# Nanobody variants against a CSD domain-containing protein

Target, a CSD domain-containing protein: MSTTTGTVKWFNDEKGFGFIAQENGGPDVFAHFRQITGDGFKTLTEGQRVEFTVTQGQKGPQAEDIRPL

Starting nanobody: QVQLVETGGGLVQPGGSLRLSCAASGFILSEYSMGWARQVPGKGLEWVSRIWSTGDPWYQDSVKGRFTISRDNAKSTVYLQMNSLKPEDTAVYYCAKSQEVRGIKGMLWGQGTQVTVSS

Backbone model:
């Protein structure tokens, strides 16, 4: 499954979710803390570049296996 | 003044249990996510668990199923219930809150509580 890249549009660190703007266009994708890979505090920052896989959820596109770049 | 004070550490035999408490003051706990980290002797600091303001928890793989993080917003306290303790859980455990100073993310830490698992 190919990955894509994007930039974190916003992330509410206290609630653990936000949205990523895809680098090559397309809709914004939902980002949940459970999908953030690696060790650490499981947070993202506005403007951060990330790599992820897009999947379709019940409420629209979602990011999986989010890896900070 | 923001303060985190950990209690509940001690000496316990393998297979035993401890409950750590983190008394928080100087901020409204219900608005923040909170975490537990540990300093293992001879190794760096590692994250153990986090609980978001929504109540959702996260656990590192080595403690999943044995540790439970919880919060009591009315008492301004975060807990870490540690069951089935192993010698490798021996560490100083720190309660943590995220903070941002001049746009730079960092952590506010308590002073820590020692947990020692030994026969």
């Amino acid at each position: 499954m190919s990955t894509t890249t994007g930039t974190v549009k916003w992330f509410n660190d206290e609630k653990g979710f936000g949205f990523i703007a895809q680098e090559n266009g397309g809709p914004d994708v939902f980002a949940h803390f459970r999908q953030i890979t690696g060790d650490g505090f499981k947070t993202l920052t506005e403007g951060q570049r990330v790599e992820f896989t897009v999947t379709q959820g019940q409420k629209g596109p979602q990011a999986e296996d989010i890896r900070p770049l | 003044q923001v303060q985190l004070v950990e209690t509940g550490g001690g000496l316990v035999q393998p297979g035993g249990s401890l409950r750590l408490s983190c008394a928080a003051s100087g901020f409204i706990l219900s608005e923040y996510s909170m975490g537990w980290a540990r300093q293992v002797p001879g190794k760096g600091l590692e994250w153990v668990s986090r609980i978001w303001s929504t109540g959702d928890p996260w656990y590192q793989d080595s403690v999943k199923g044995r540790f439970t993080i919880s919060r009591d917003n009315a008492k301004s306290t975060v807990y870490l219930q540690m069951n089935s303790l192993k010698p490798e859980d021996t560490a100083v455990y720190y309660c943590a809150k995220s903070q941002e100073v001049r746009g730079i993310k960092g952590m506010l830490w308590g002073q820590g509580t020692q947990v020692t698992v030994s026969s």

All structures and binding effects were predicted by computation rather than measured.

## 1. R50->M and W52->S

The R50->M, W52->S variant was predicted to bind far less tightly than the starting nanobody. Both original CDR2 residues hydrogen-bonded to the target's backbone. R50 also formed a salt bridge with target D13, while W52 lay against target E14, K15, G16, F33 and K42. The variant could not be placed reliably, plausibly because it lacked both the charge and the broad ring.

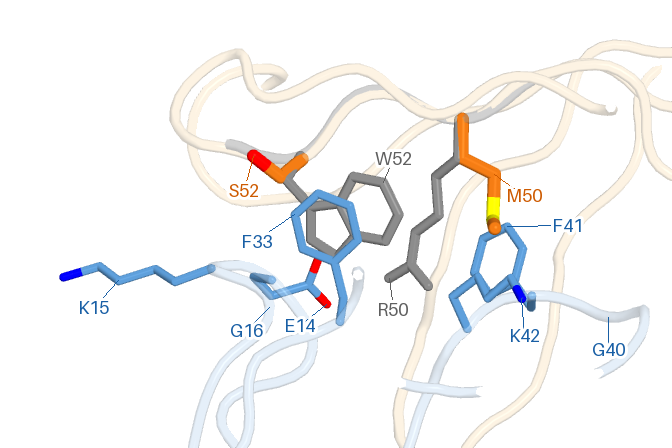
R50->M and W52->S overlaid on the earlier pose near target F33, F41 and K42, with old side chains gray, new ones orange and target residues blue. Only one of the repeated predictions is pictured each time, with dashes for its possible hydrogen bonds; only those that persist from model to model count as bonds in the text.

## 2. D56->E and S98->R

With D56->E and S98->R adopted, the target was expected to be held more tightly. In CDR2, the longer E56 still touched target F33 and added a hydrogen bond to target H32. In CDR3, where serine had only grazed the target, R98 paired with its acidic D13 and contacted F41. Either mutation could have helped, and this design became the current lead.

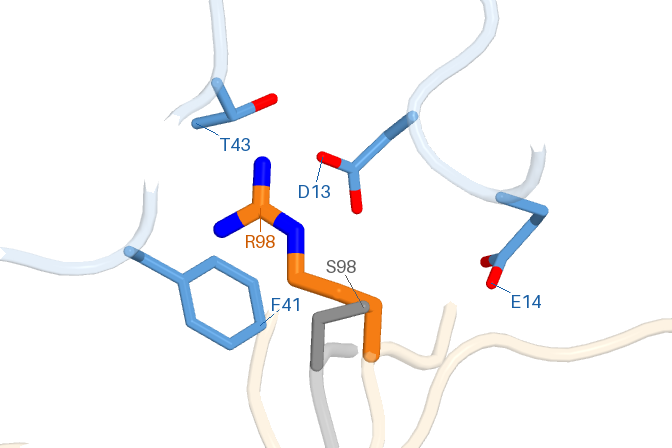
S98->R beside target D13, E14 and F41.

## 3. W52->H and S53->W

The binding prediction for W52->H with S53->W was a large loss. In the current lead, these CDR2 neighbours hydrogen-bonded to the backbone of target D13 and E14. No dependable model emerged, but a smaller ring at 52 and added bulk at 53 may have disrupted that close fit.

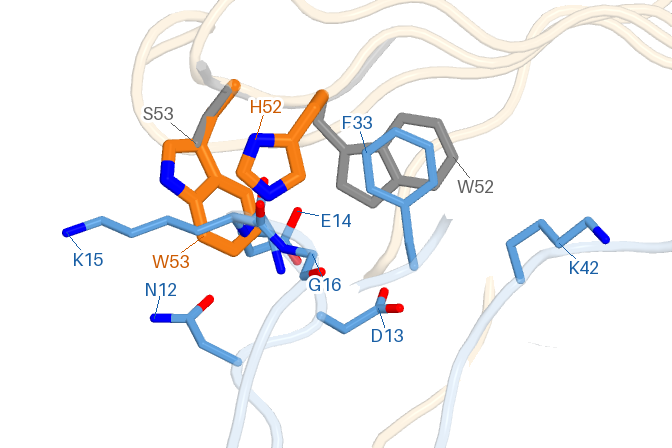
W52->H and S53->W overlaid on the earlier pose near target D13, E14 and K15.

## 4. W58->D and R98->H

The modelled complex with W58->D and R98->H was much weaker than the current lead's. The mutations removed a CDR2 ring resting on target K42 and the arginine paired with target D13. The variant's position was uncertain, and neither loss could be singled out.

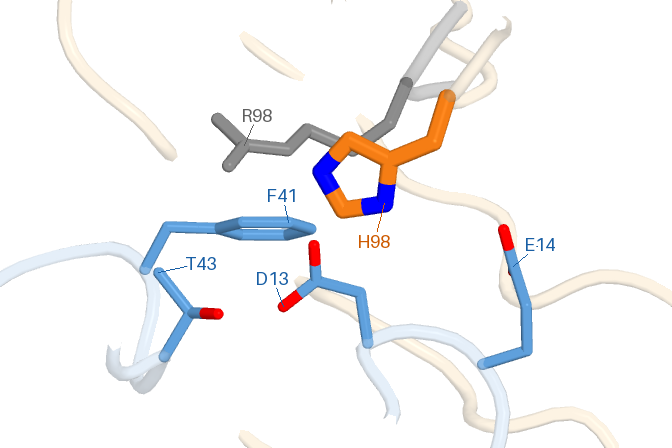
R98->H beside target D13, E14 and F41.

## 5. S33->I and R50->S

Adopting S33->I and R50->S was predicted to loosen the hold on the target greatly. CDR1 residue S33 had hydrogen-bonded to target E14. Isoleucine may have crowded that site, while serine at 50 could not supply a salt bridge to target D13, although no reliable structure confirmed this.

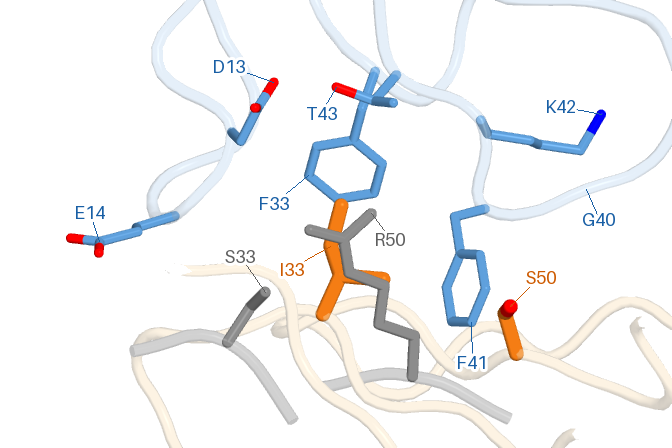
S33->I and R50->S near target D13, E14 and F41.

## 6. E56->D and W58->E

The computed result for E56->D with W58->E was a large loss. Binder E56 had reached target H32, and W58 had covered target K42. The variant found no convincing placement, suggesting, as in design 4, that an acid near this lysine was a poor substitute for a ring.

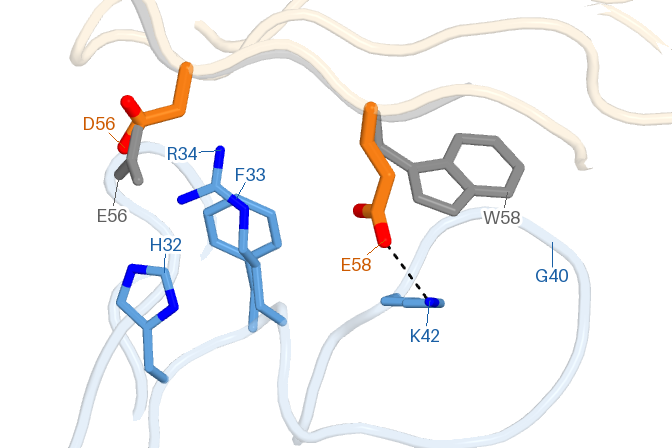
E56->D and W58->E near target H32, F33 and K42.

## 7. R50->Y and T54->Q

The R50->Y, T54->Q variant was predicted to bind far more weakly than the current lead. Tyrosine lacked the charge that had complemented target D13, and glutamine replaced a compact CDR2 residue touching target K15. The new contacts could not be established.

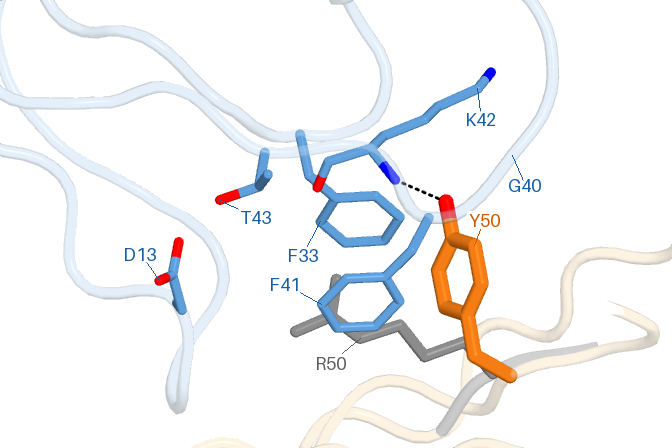
R50->Y beside target D13, F41 and K42.

## 8. S33->A and M107->Y

With S33->A and M107->Y in place, the target was expected to be held more weakly. Binder A33 lost the side-chain hydrogen bond to target E14 but kept the backbone one. In CDR3, Y107 contacted target F41 as methionine had, while framework W47 lost contact with target G40. The bulkier tyrosine may have disturbed this patch.

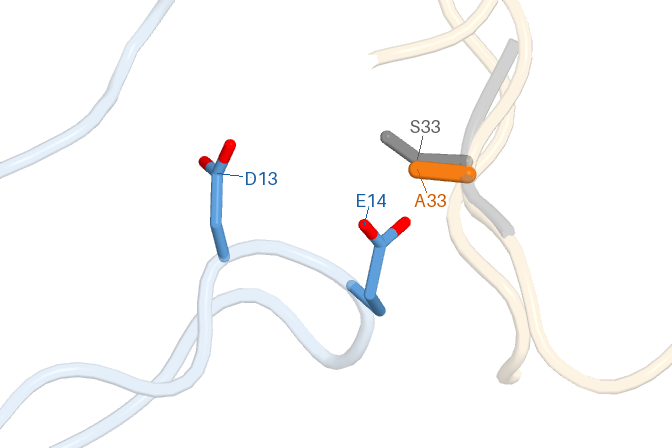
S33->A beside target D13 and E14.

## 9. S33->N and W52->I

The binding prediction for S33->N with W52->I was a large loss. Asparagine enlarged a residue lying against target E14, and isoleucine lacked the flat ring and NH donor of W52. Either could explain why no well-defined complex was obtained.

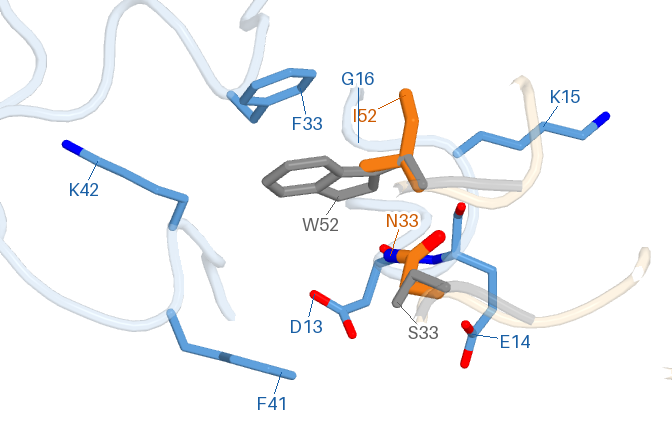
S33->N and W52->I overlaid on the earlier pose near target D13, E14 and F33.

## 10. Y32->H and S33->A

The modelled complex with Y32->H and S33->A was tighter than the current lead's. Where CDR1 tyrosine had only rested against target E14, binder H32 also hydrogen-bonded to it. Binder W58 gained contact with target G40, and R50 lost its hydrogen bond to the backbone of target D13. Because A33 made the same contacts as in design 8, the opposite outcomes probably reflected the accompanying mutations. Both mutations entered the current lead.

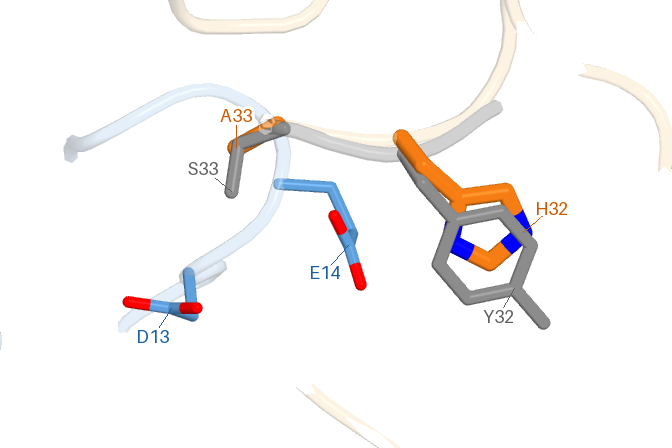
Y32->H and S33->A beside target D13 and E14.

## 11. W52->Y and E56->D

Adopting W52->Y and E56->D was predicted to weaken binding greatly. Y52 kept much of the ring packing but lost target D13 and E14, hydrogen-bonding instead to the backbone of target K42. The shorter D56 no longer bonded to target H32. Binder W47, R50 and W58 also lost contacts along target D39 to F41, suggesting a wider shift.

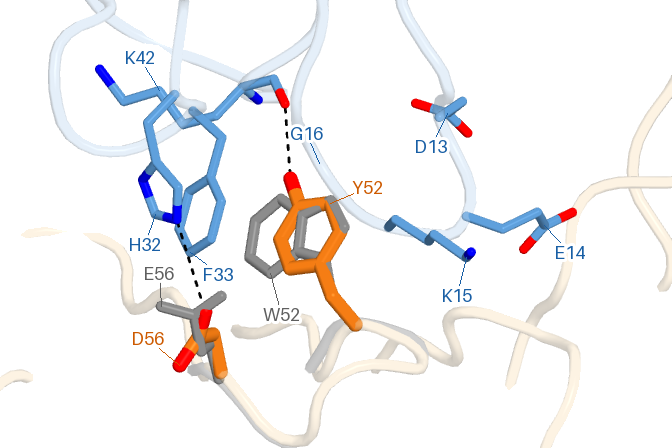
W52->Y and E56->D near target D13, H32, F33 and K42.

## 12. W52->F and M107->V

The computed result for W52->F with M107->V was a large loss. Phenylalanine could not donate a hydrogen bond to target D13 and also lost target K42, while the short valine made no lasting contact with target F41. A new salt bridge from binder E56 to target R34 evidently did not compensate.

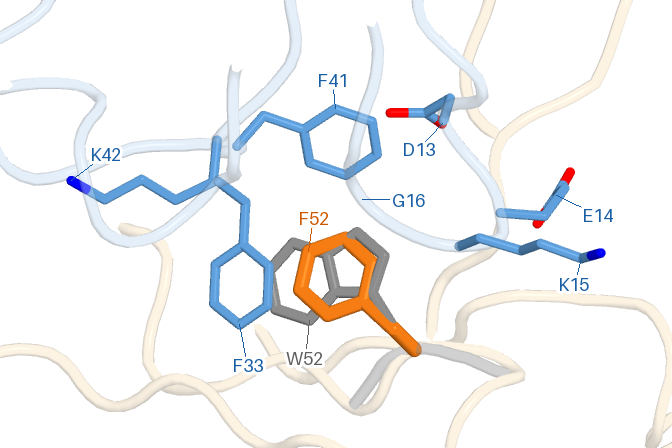
W52->F beside target D13, K15, F33 and K42.

## 13. P57->E and W58->Y

The P57->E, W58->Y variant was predicted to bind more tightly than the current lead. CDR2 position 57 kept its backbone hydrogen bond to target R34. Y58 preserved packing against target D39 and K42 and added hydrogen bonds to D39 and the G40 backbone. A ring with a polar tip seemed to suit this loop, although its effect was not isolated. This design became the current lead.

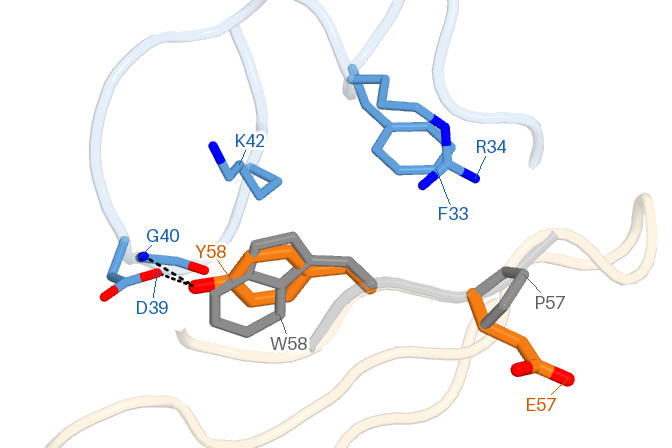
P57->E and W58->Y near target R34, D39, G40 and K42.

## 14. E57->R and Y58->D

With E57->R and Y58->D adopted, the target was expected to be held far more weakly. R57 retained the backbone bond to target R34, but D58 lost target D39, G40 and K42 and touched F33 instead. Binder R50 and W52 also lost hydrogen bonds, and the salt bridge to target D13 passed from R50 to R98. Removing the ring and placing an acid near target D39 may both have contributed.

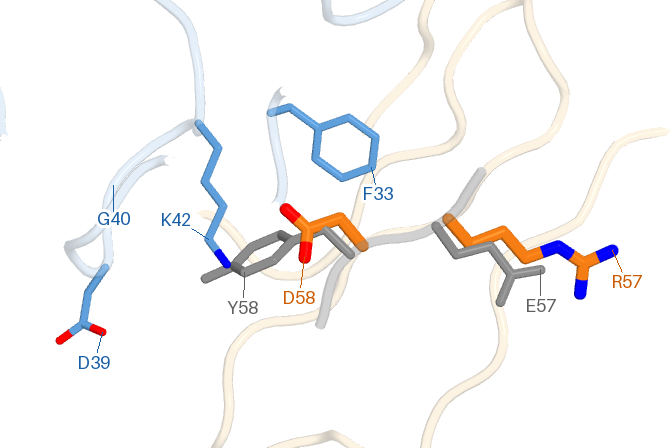
E57->R and Y58->D near target F33, D39 and K42.

## 15. A33->N and Y58->F

The binding prediction for A33->N with Y58->F was a large loss. Phenylalanine lacked the hydroxyl available for bonding to target D39 and G40, and asparagine may again have crowded target E14. The modelled placement was too uncertain to distinguish these explanations.

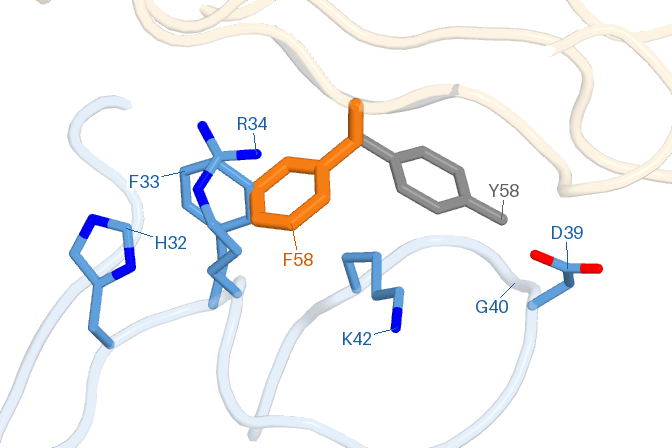
Y58->F overlaid on the earlier pose near target D39, G40 and K42.

## 16. S53->D and E56->S

The modelled complex with S53->D and E56->S was much weaker than the current lead's. D53 kept the backbone pairing with target E14 and gained a salt bridge to target K15, but lost serine's side-chain hydrogen bond to E14. S56 lost the bond to target H32. The new charge pair apparently could not offset these losses.

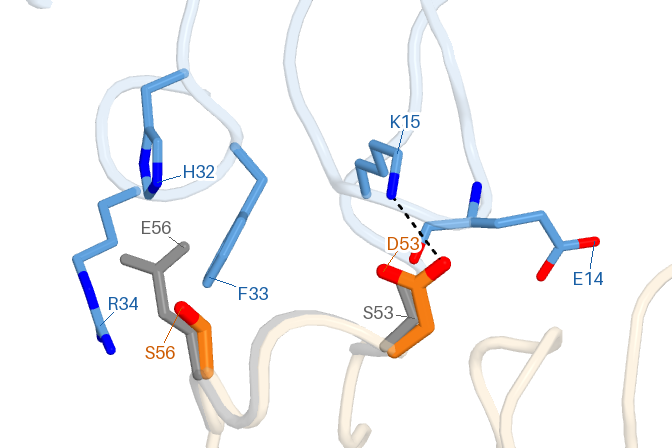
S53->D and E56->S near target E14, K15 and H32.

## Final design and target preferences

Design 13 ranked best and was predicted to bind far more tightly than the starting nanobody. It carried Y32->H, S33->A, D56->E, P57->E, W58->Y and S98->R.

Final sequence: QVQLVETGGGLVQPGGSLRLSCAASGFILSEHAMGWARQVPGKGLEWVSRIWSTGEEYYQDSVKGRFTISRDNAKSTVYLQMNSLKPEDTAVYYCAKRQEVRGIKGMLWGQGTQVTVSS

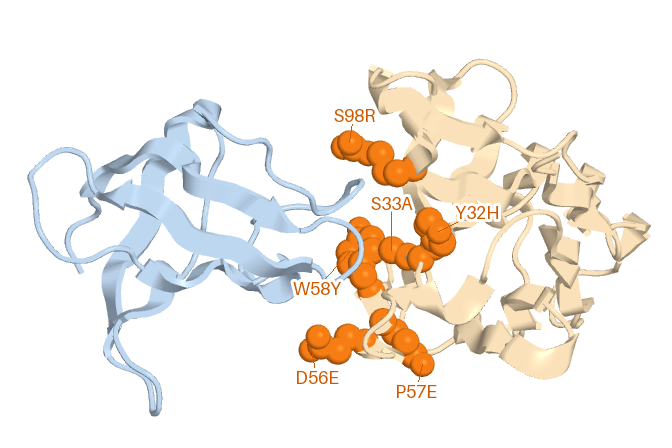
The final complex, with the target pale blue, the binder pale orange and side chains differing from the start as orange spheres.

The predictions favored an interface centred on CDR2. Binder R50 supplied a positive charge for target D13, and W52 combined broad packing with a hydrogen bond to the D13 backbone. Y58 offered a hydroxyl-bearing ring to the target's D39 to K42 loop, and E56 had the length to reach target H32. Around target E14, the favored binder residues were a hydrogen-bonding histidine at 32, a small residue at 33 and serine at 53. Binder W47 and M107 provided hydrophobic contact with target F41. The role of R98 was less certain, since its salt bridge was absent from the final model.

The predictions disfavored replacing binder R50 or W52, even with aromatic residues, as well as placing an acid at 58, enlarging 33, shortening 56 or substituting S53 or M107. Because all mutations were made in pairs, these single-position preferences remained inferences.